Engineer: The surface this nanobody covers is a set of strands and adjoining loops on a C-type lysozyme inhibitor domain-containing protein from Enterobacterales.

The target sequence is MKKAIIATLAGFTLAGCSQFSHQTESPTEELHYQCGTLPLTITLDKPAQQVSMVLDGEQLKLKQIESASGTQYSDGHYTFWSKGNQAFVQRGENVIIDDCVQK

The starting nanobody is QVQLAETGGGLVQPGGARTLSCAASESIINFPVMGWYRQAPGKPRELVAEIIGKRKKHYGDSLKGRFTISRDNAANTVNLQMNNLAPEDTALYYCNAIRIVGIDSYEYWGQGTQVTVSS

Analyst: That surface has an aromatic patch, Trp81 and Phe88, along with polar residues and the acidic Glu93, Asp98 and Asp99. All structures and binding outcomes here are computed, not measured. Numbering runs sequentially along each chain, without an antibody scheme.

Engineer: The binder's Glu107, in CDR3, only grazes target Ala68. Is E107L a gain or a loss?

Analyst: A predicted loss against the starting design. Leucine rests against Ala68, so the contacts don't explain the decline.

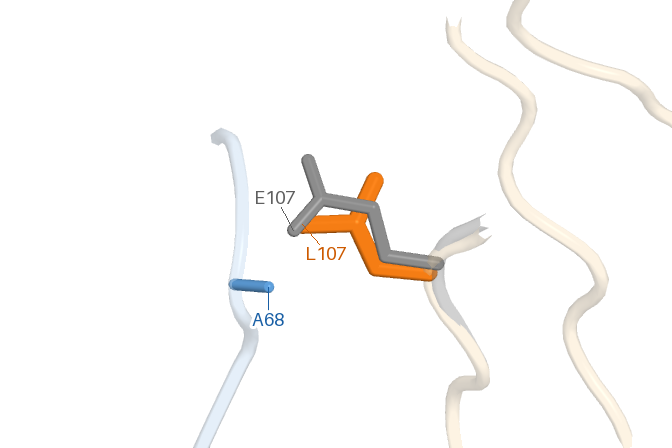
E107L beside target Ala68, with the old side chain gray, the new one orange and target residues blue. Throughout, dashed lines are the polar contacts of just the one model drawn; a bond that most other predictions lack is treated as absent in the text.

Engineer: Gly102 in CDR3 makes backbone hydrogen bonds to target Gln72, Ser74 and Thr79. Does G102E tighten or loosen the grip?

Analyst: The modelled grip is essentially unchanged, so glycine stays. Glutamate keeps those bonds and reaches target Gly76, His77 and Gly92, perhaps paying for that contact by shielding its charge from water.

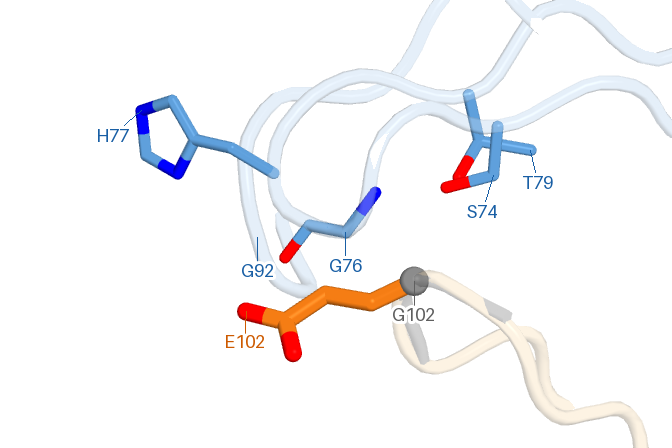
G102E with target Ser74, Gly76, His77, Thr79 and Gly92.

Engineer: Ile100 in CDR3 lies against target Thr79, Trp81, Phe88 and Gln90, with a backbone hydrogen bond to Gln90. Does I100P strengthen binding?

Analyst: No, predicted binding is far weaker, with no reliable placement on the target. Proline probably sacrifices hydrophobic contact and distorts the backbone.

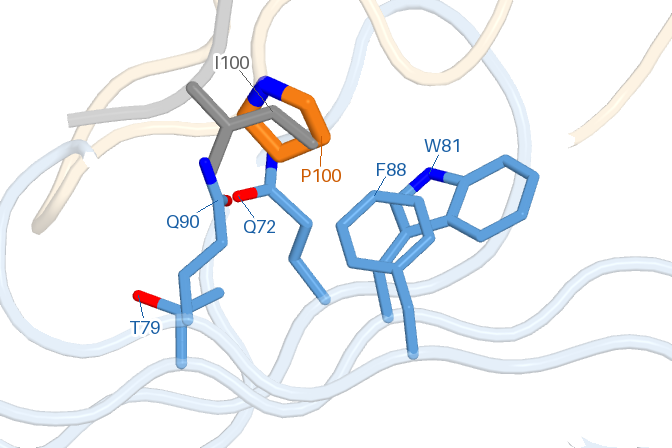
I100P with target Thr79, Trp81, Phe88 and Gln90.

Engineer: I100S/V101H/E107W changes that isoleucine, Glu107 and the binder's Val101, which touches target Glu93. What should I expect?

Analyst: Expect much weaker binding. The bound arrangement is uncertain. Losing isoleucine's bulk is a plausible cause, but the three mutations can't be separated.

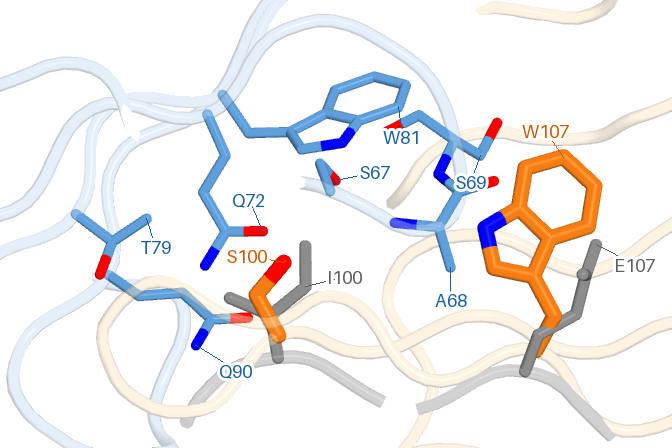
I100S and E107W laid onto the earlier pose, near target Ala68, Thr79, Trp81 and Gln90.

Engineer: Val33 in CDR1 and Ile52 in CDR2 cover the aromatic patch, with Ile52 also touching target Gln86. Arg55 in CDR2 forms a salt bridge with target Asp99. Does V33L/I52T/R55Y make a stronger partner?

Analyst: No, a far weaker one is predicted, without a dependable pose. Reshaping the hydrophobic cover and removing the positive charge could each contribute.

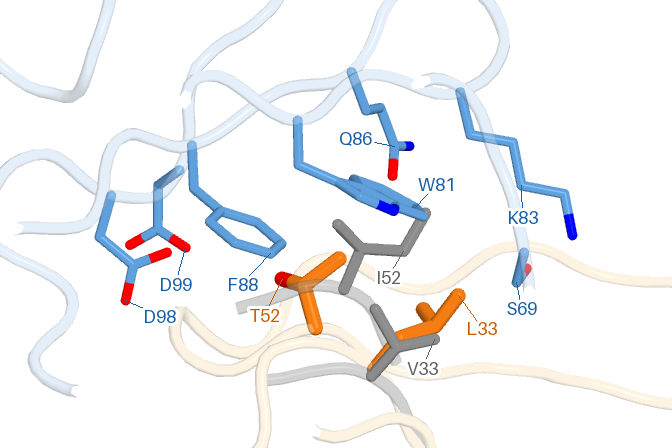
I52T and V33L laid onto the earlier pose, near target Trp81, Gln86 and Phe88.

Engineer: Ser105 in CDR3 hydrogen-bonds to the backbone of target Ala68. Is S105A a gain or a loss?

Analyst: A large predicted loss, and the complex becomes uncertain. Alanine lacks only the hydroxyl, which suggests that this hydrogen bond helps anchor the loop.

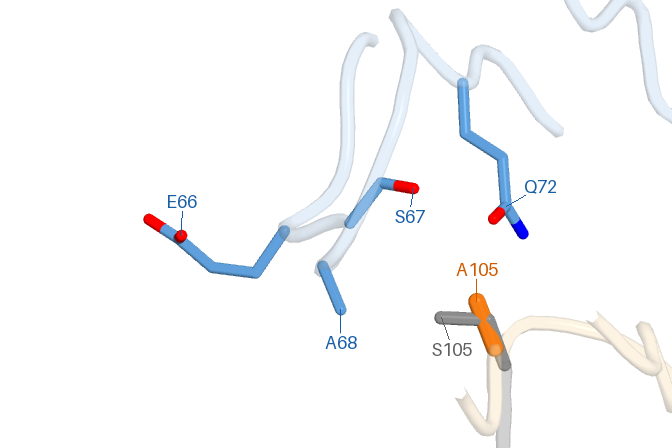
S105A with target Glu66, Ser67, Ala68 and Gln72.

Engineer: Ile103 in CDR3 leans on target Ile65. Does I103V weaken or strengthen the grip?

Analyst: Neither, as modelled, so isoleucine stays. Valine still reaches Ile65, and the extra carbon seems dispensable.

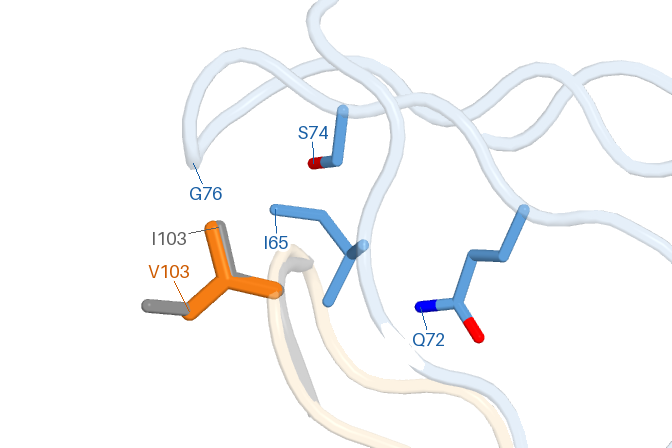
I103V with target Ile65, Gln72, Ser74 and Gly76.

Engineer: I52F/I103T/S105L changes binder residues that meet the aromatic patch, target Ile65 and target Ala68, respectively. Does it strengthen binding?

Analyst: No, computed binding is much weaker, with no trustworthy contacts to read. Losing the serine hydroxyl might suffice, though the other mutations may also hurt.

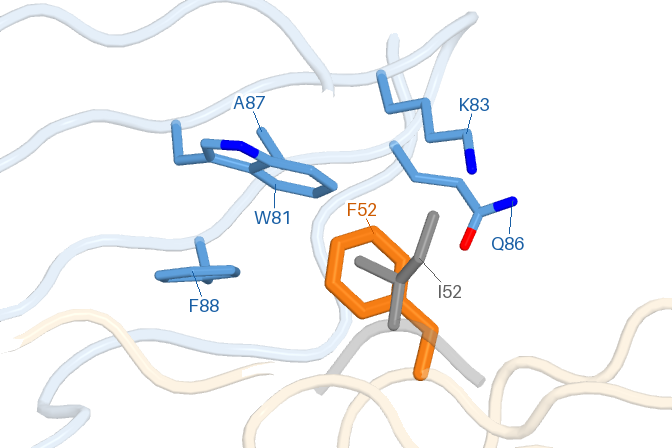
I52F with target Trp81, Lys83, Gln86 and Phe88.

Engineer: Pro32 in CDR1 touches target Phe88, as Ile52 does, and the backbone of Asp104 in CDR3 bonds to target Gln72. What would you expect from P32T/I52Y/D104T?

Analyst: Expect far weaker binding. No convincing pose emerges. Tyrosine may crowd the patch, or losing proline may loosen CDR1, but neither is isolated.

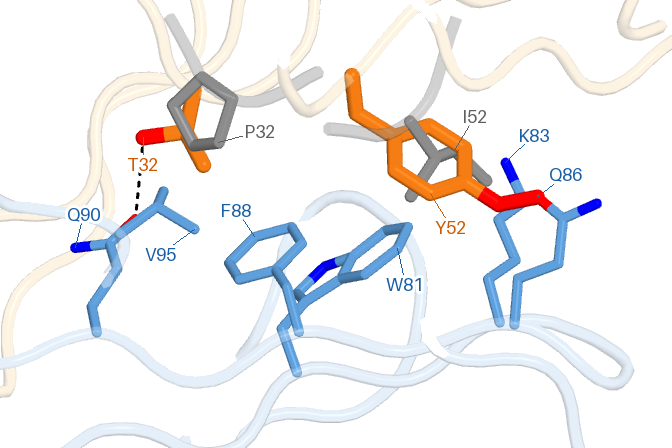
I52Y and P32T with target Trp81, Gln86, Phe88 and Val95.

Engineer: Back to the binder's Ile100, against target Thr79, Gln90 and the aromatics. Does I100Q make a stronger partner?

Analyst: No, a much weaker one in the prediction, with its placement unresolved. Like proline and serine, glutamine probably can't reproduce isoleucine's branched hydrophobic shape.

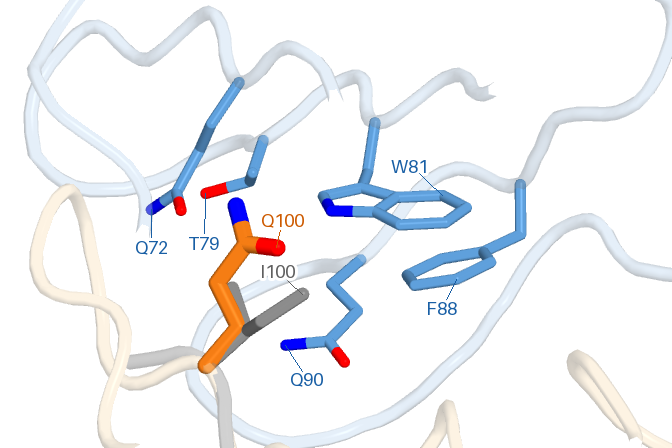
I100Q laid onto the earlier pose, near target Thr79, Trp81, Phe88 and Gln90.

Engineer: Tyr106 in CDR3 only brushes target Ala68. Is Y106V a gain or a loss?

Analyst: A large predicted loss, with no credible pose. So slight a contact doesn't explain it, but the ring may support the nanobody's own loop.

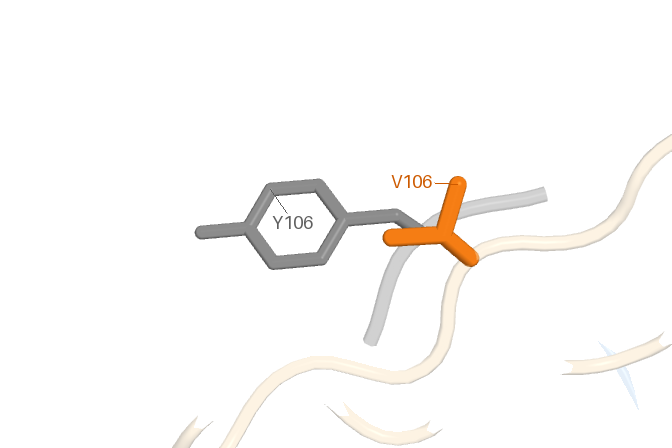
Y106V, with no target residue close enough to draw.

Engineer: The best design so far is still the starting one. Its Val33 meets the aromatics, its Val101 touches target Glu93, and its Asp104 backbone bonds to target Gln72. Does V33I/V101T/D104N tighten or loosen the grip?

Analyst: It tightens the predicted grip, and all three mutations carry forward. Ile33, Thr101 and Asn104 keep those contacts, while backbone bonds to target Gln72 and Thr79 pass from Gly102 to Thr101. The binder's Ile100 trades target Trp81 for Gln72. Fuller packing or a resettled CDR3 may help, but no single mutation can take the credit.

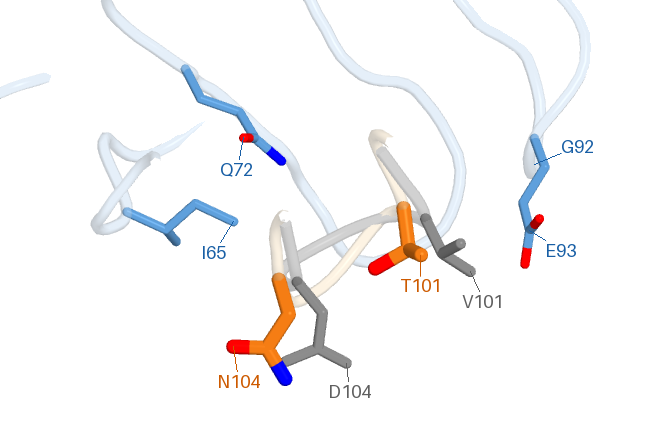
V101T and D104N with target Ile65, Gln72, Gly92 and Glu93.

Engineer: In that design, Glu107 still hardly reaches target Ala68. Does E107S strengthen binding?

Analyst: No, predicted binding stays about the same, so glutamate remains. Serine is just as marginal to the interface, which may be why little changes.

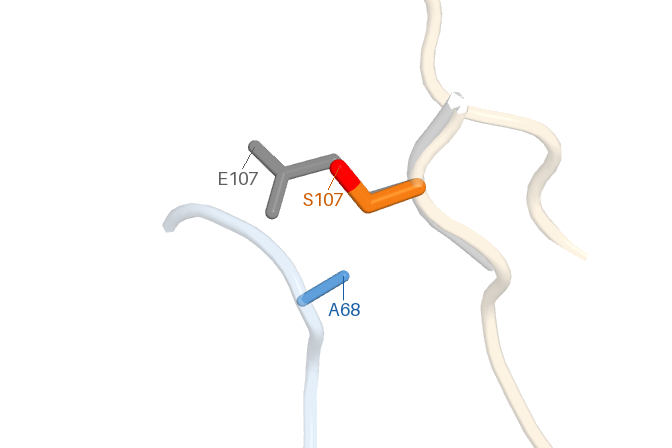
E107S beside target Ala68.

Engineer: Lys56 in CDR2 rests against the target's Asp99 and Val101. What should I expect from K56R?

Analyst: Expect stronger binding, making this the best design so far. Arginine keeps both contacts, touches target Gln86 and adds a salt bridge with Asp99. Its longer reach and broad charged tip probably suit that carboxylate better.

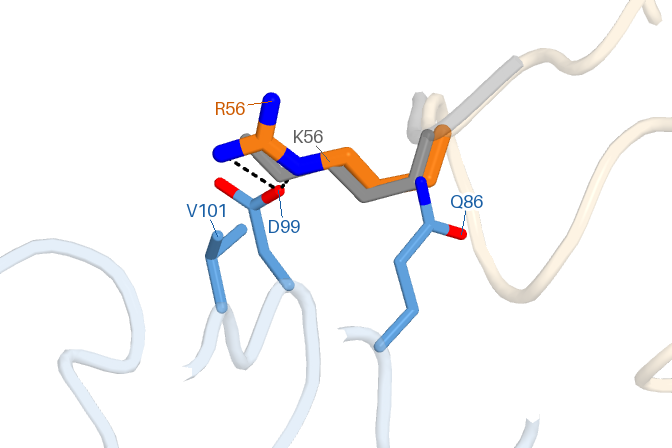
K56R with target Gln86, Asp99 and Val101.

Engineer: The binder's Ile52 covers the aromatics, its Thr101 bonds to target Gln72 and Thr79 and touches Glu93, and its Ser105 bonds to target Ala68. Does I52L/T101G/S105R make a stronger partner than the best design so far?

Analyst: No, a far weaker one is predicted, and its position is unclear. The serine hydroxyl is again a suspect, although glycine could slacken the loop and leucine could fit poorly.

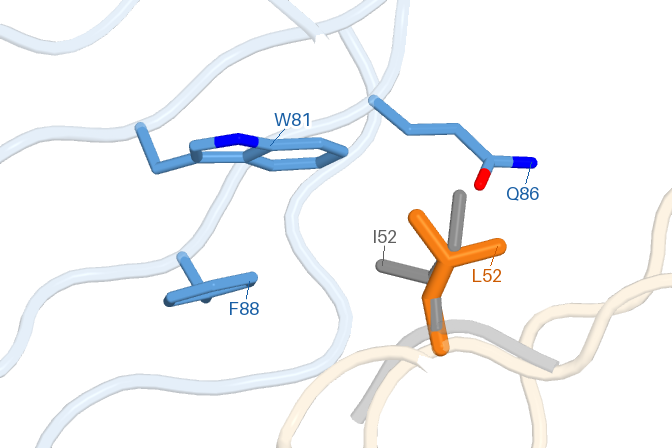
I52L laid onto the earlier pose, near target Trp81, Gln86 and Phe88.

Engineer: The binder's Gly102 now has a backbone bond only to target Ser74. Is G102P a gain or a loss?

Analyst: A predicted gain, and it is kept. Proline retains that bond and nestles against target Gly76, His77 and Gly92, although the binder's Thr101 loses its bond to target Thr79. Glutamate reaches the same residues without benefit, so proline's rigidity or lack of charge may matter. The intervening mutations could also contribute.

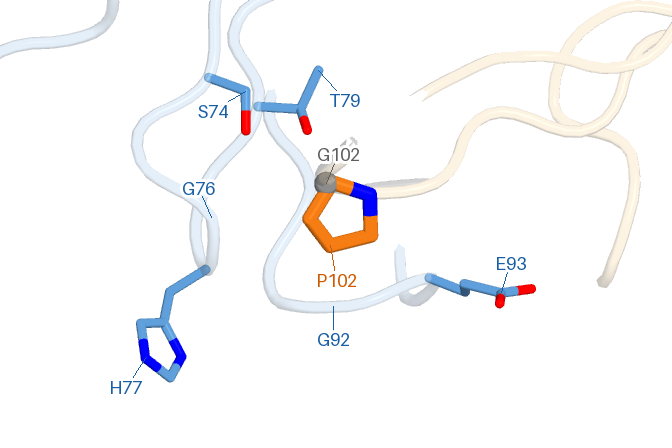
G102P with target Ser74, Gly76, His77 and Gly92.

Engineer: Which design is best overall?

Analyst: The one carrying V33I/K56R/V101T/G102P/D104N. It is predicted to bind far better than the start, with a confidently modelled interface.

Its sequence is QVQLAETGGGLVQPGGARTLSCAASESIINFPIMGWYRQAPGKPRELVAEIIGKRRKHYGDSLKGRFTISRDNAANTVNLQMNNLAPEDTALYYCNAIRITPINSYEYWGQGTQVTVSS

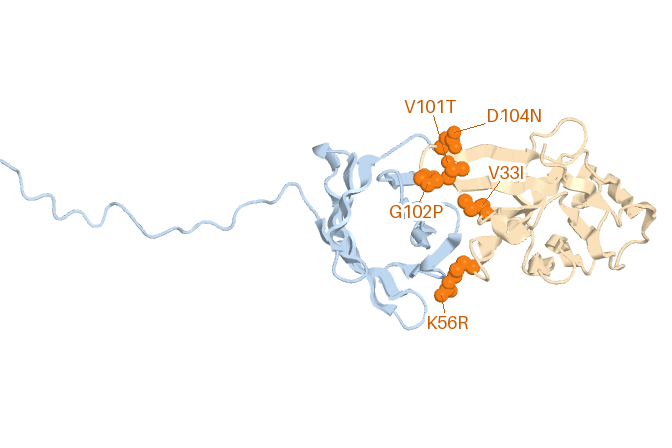
The final complex, with the target pale blue, the binder pale orange and side chains that differ from the start as orange spheres.

Engineer: What does this target want from a binder?

Analyst: The predictions favor compact hydrophobic residues, the binder's Pro32, Ile33 and Ile52, over the aromatic patch, with Ile100 against target Gln72, Thr79 and Gln90. They favor complementary charges around that core: Arg55 and Arg56 for target Asp99, Arg99 for target Glu93, and Glu50 for target Lys83. In CDR3, they favor backbone bonds to target Gln72 and Ser74, proline at 102, and the Ser105 hydroxyl for target Ala68.

They argue against proline or polar residues at binder position 100, losing the hydroxyl at 105, shrinking Tyr106 to valine, and leucine at 107. Replacing Ile52 also looks risky, though that evidence comes only from combined mutations.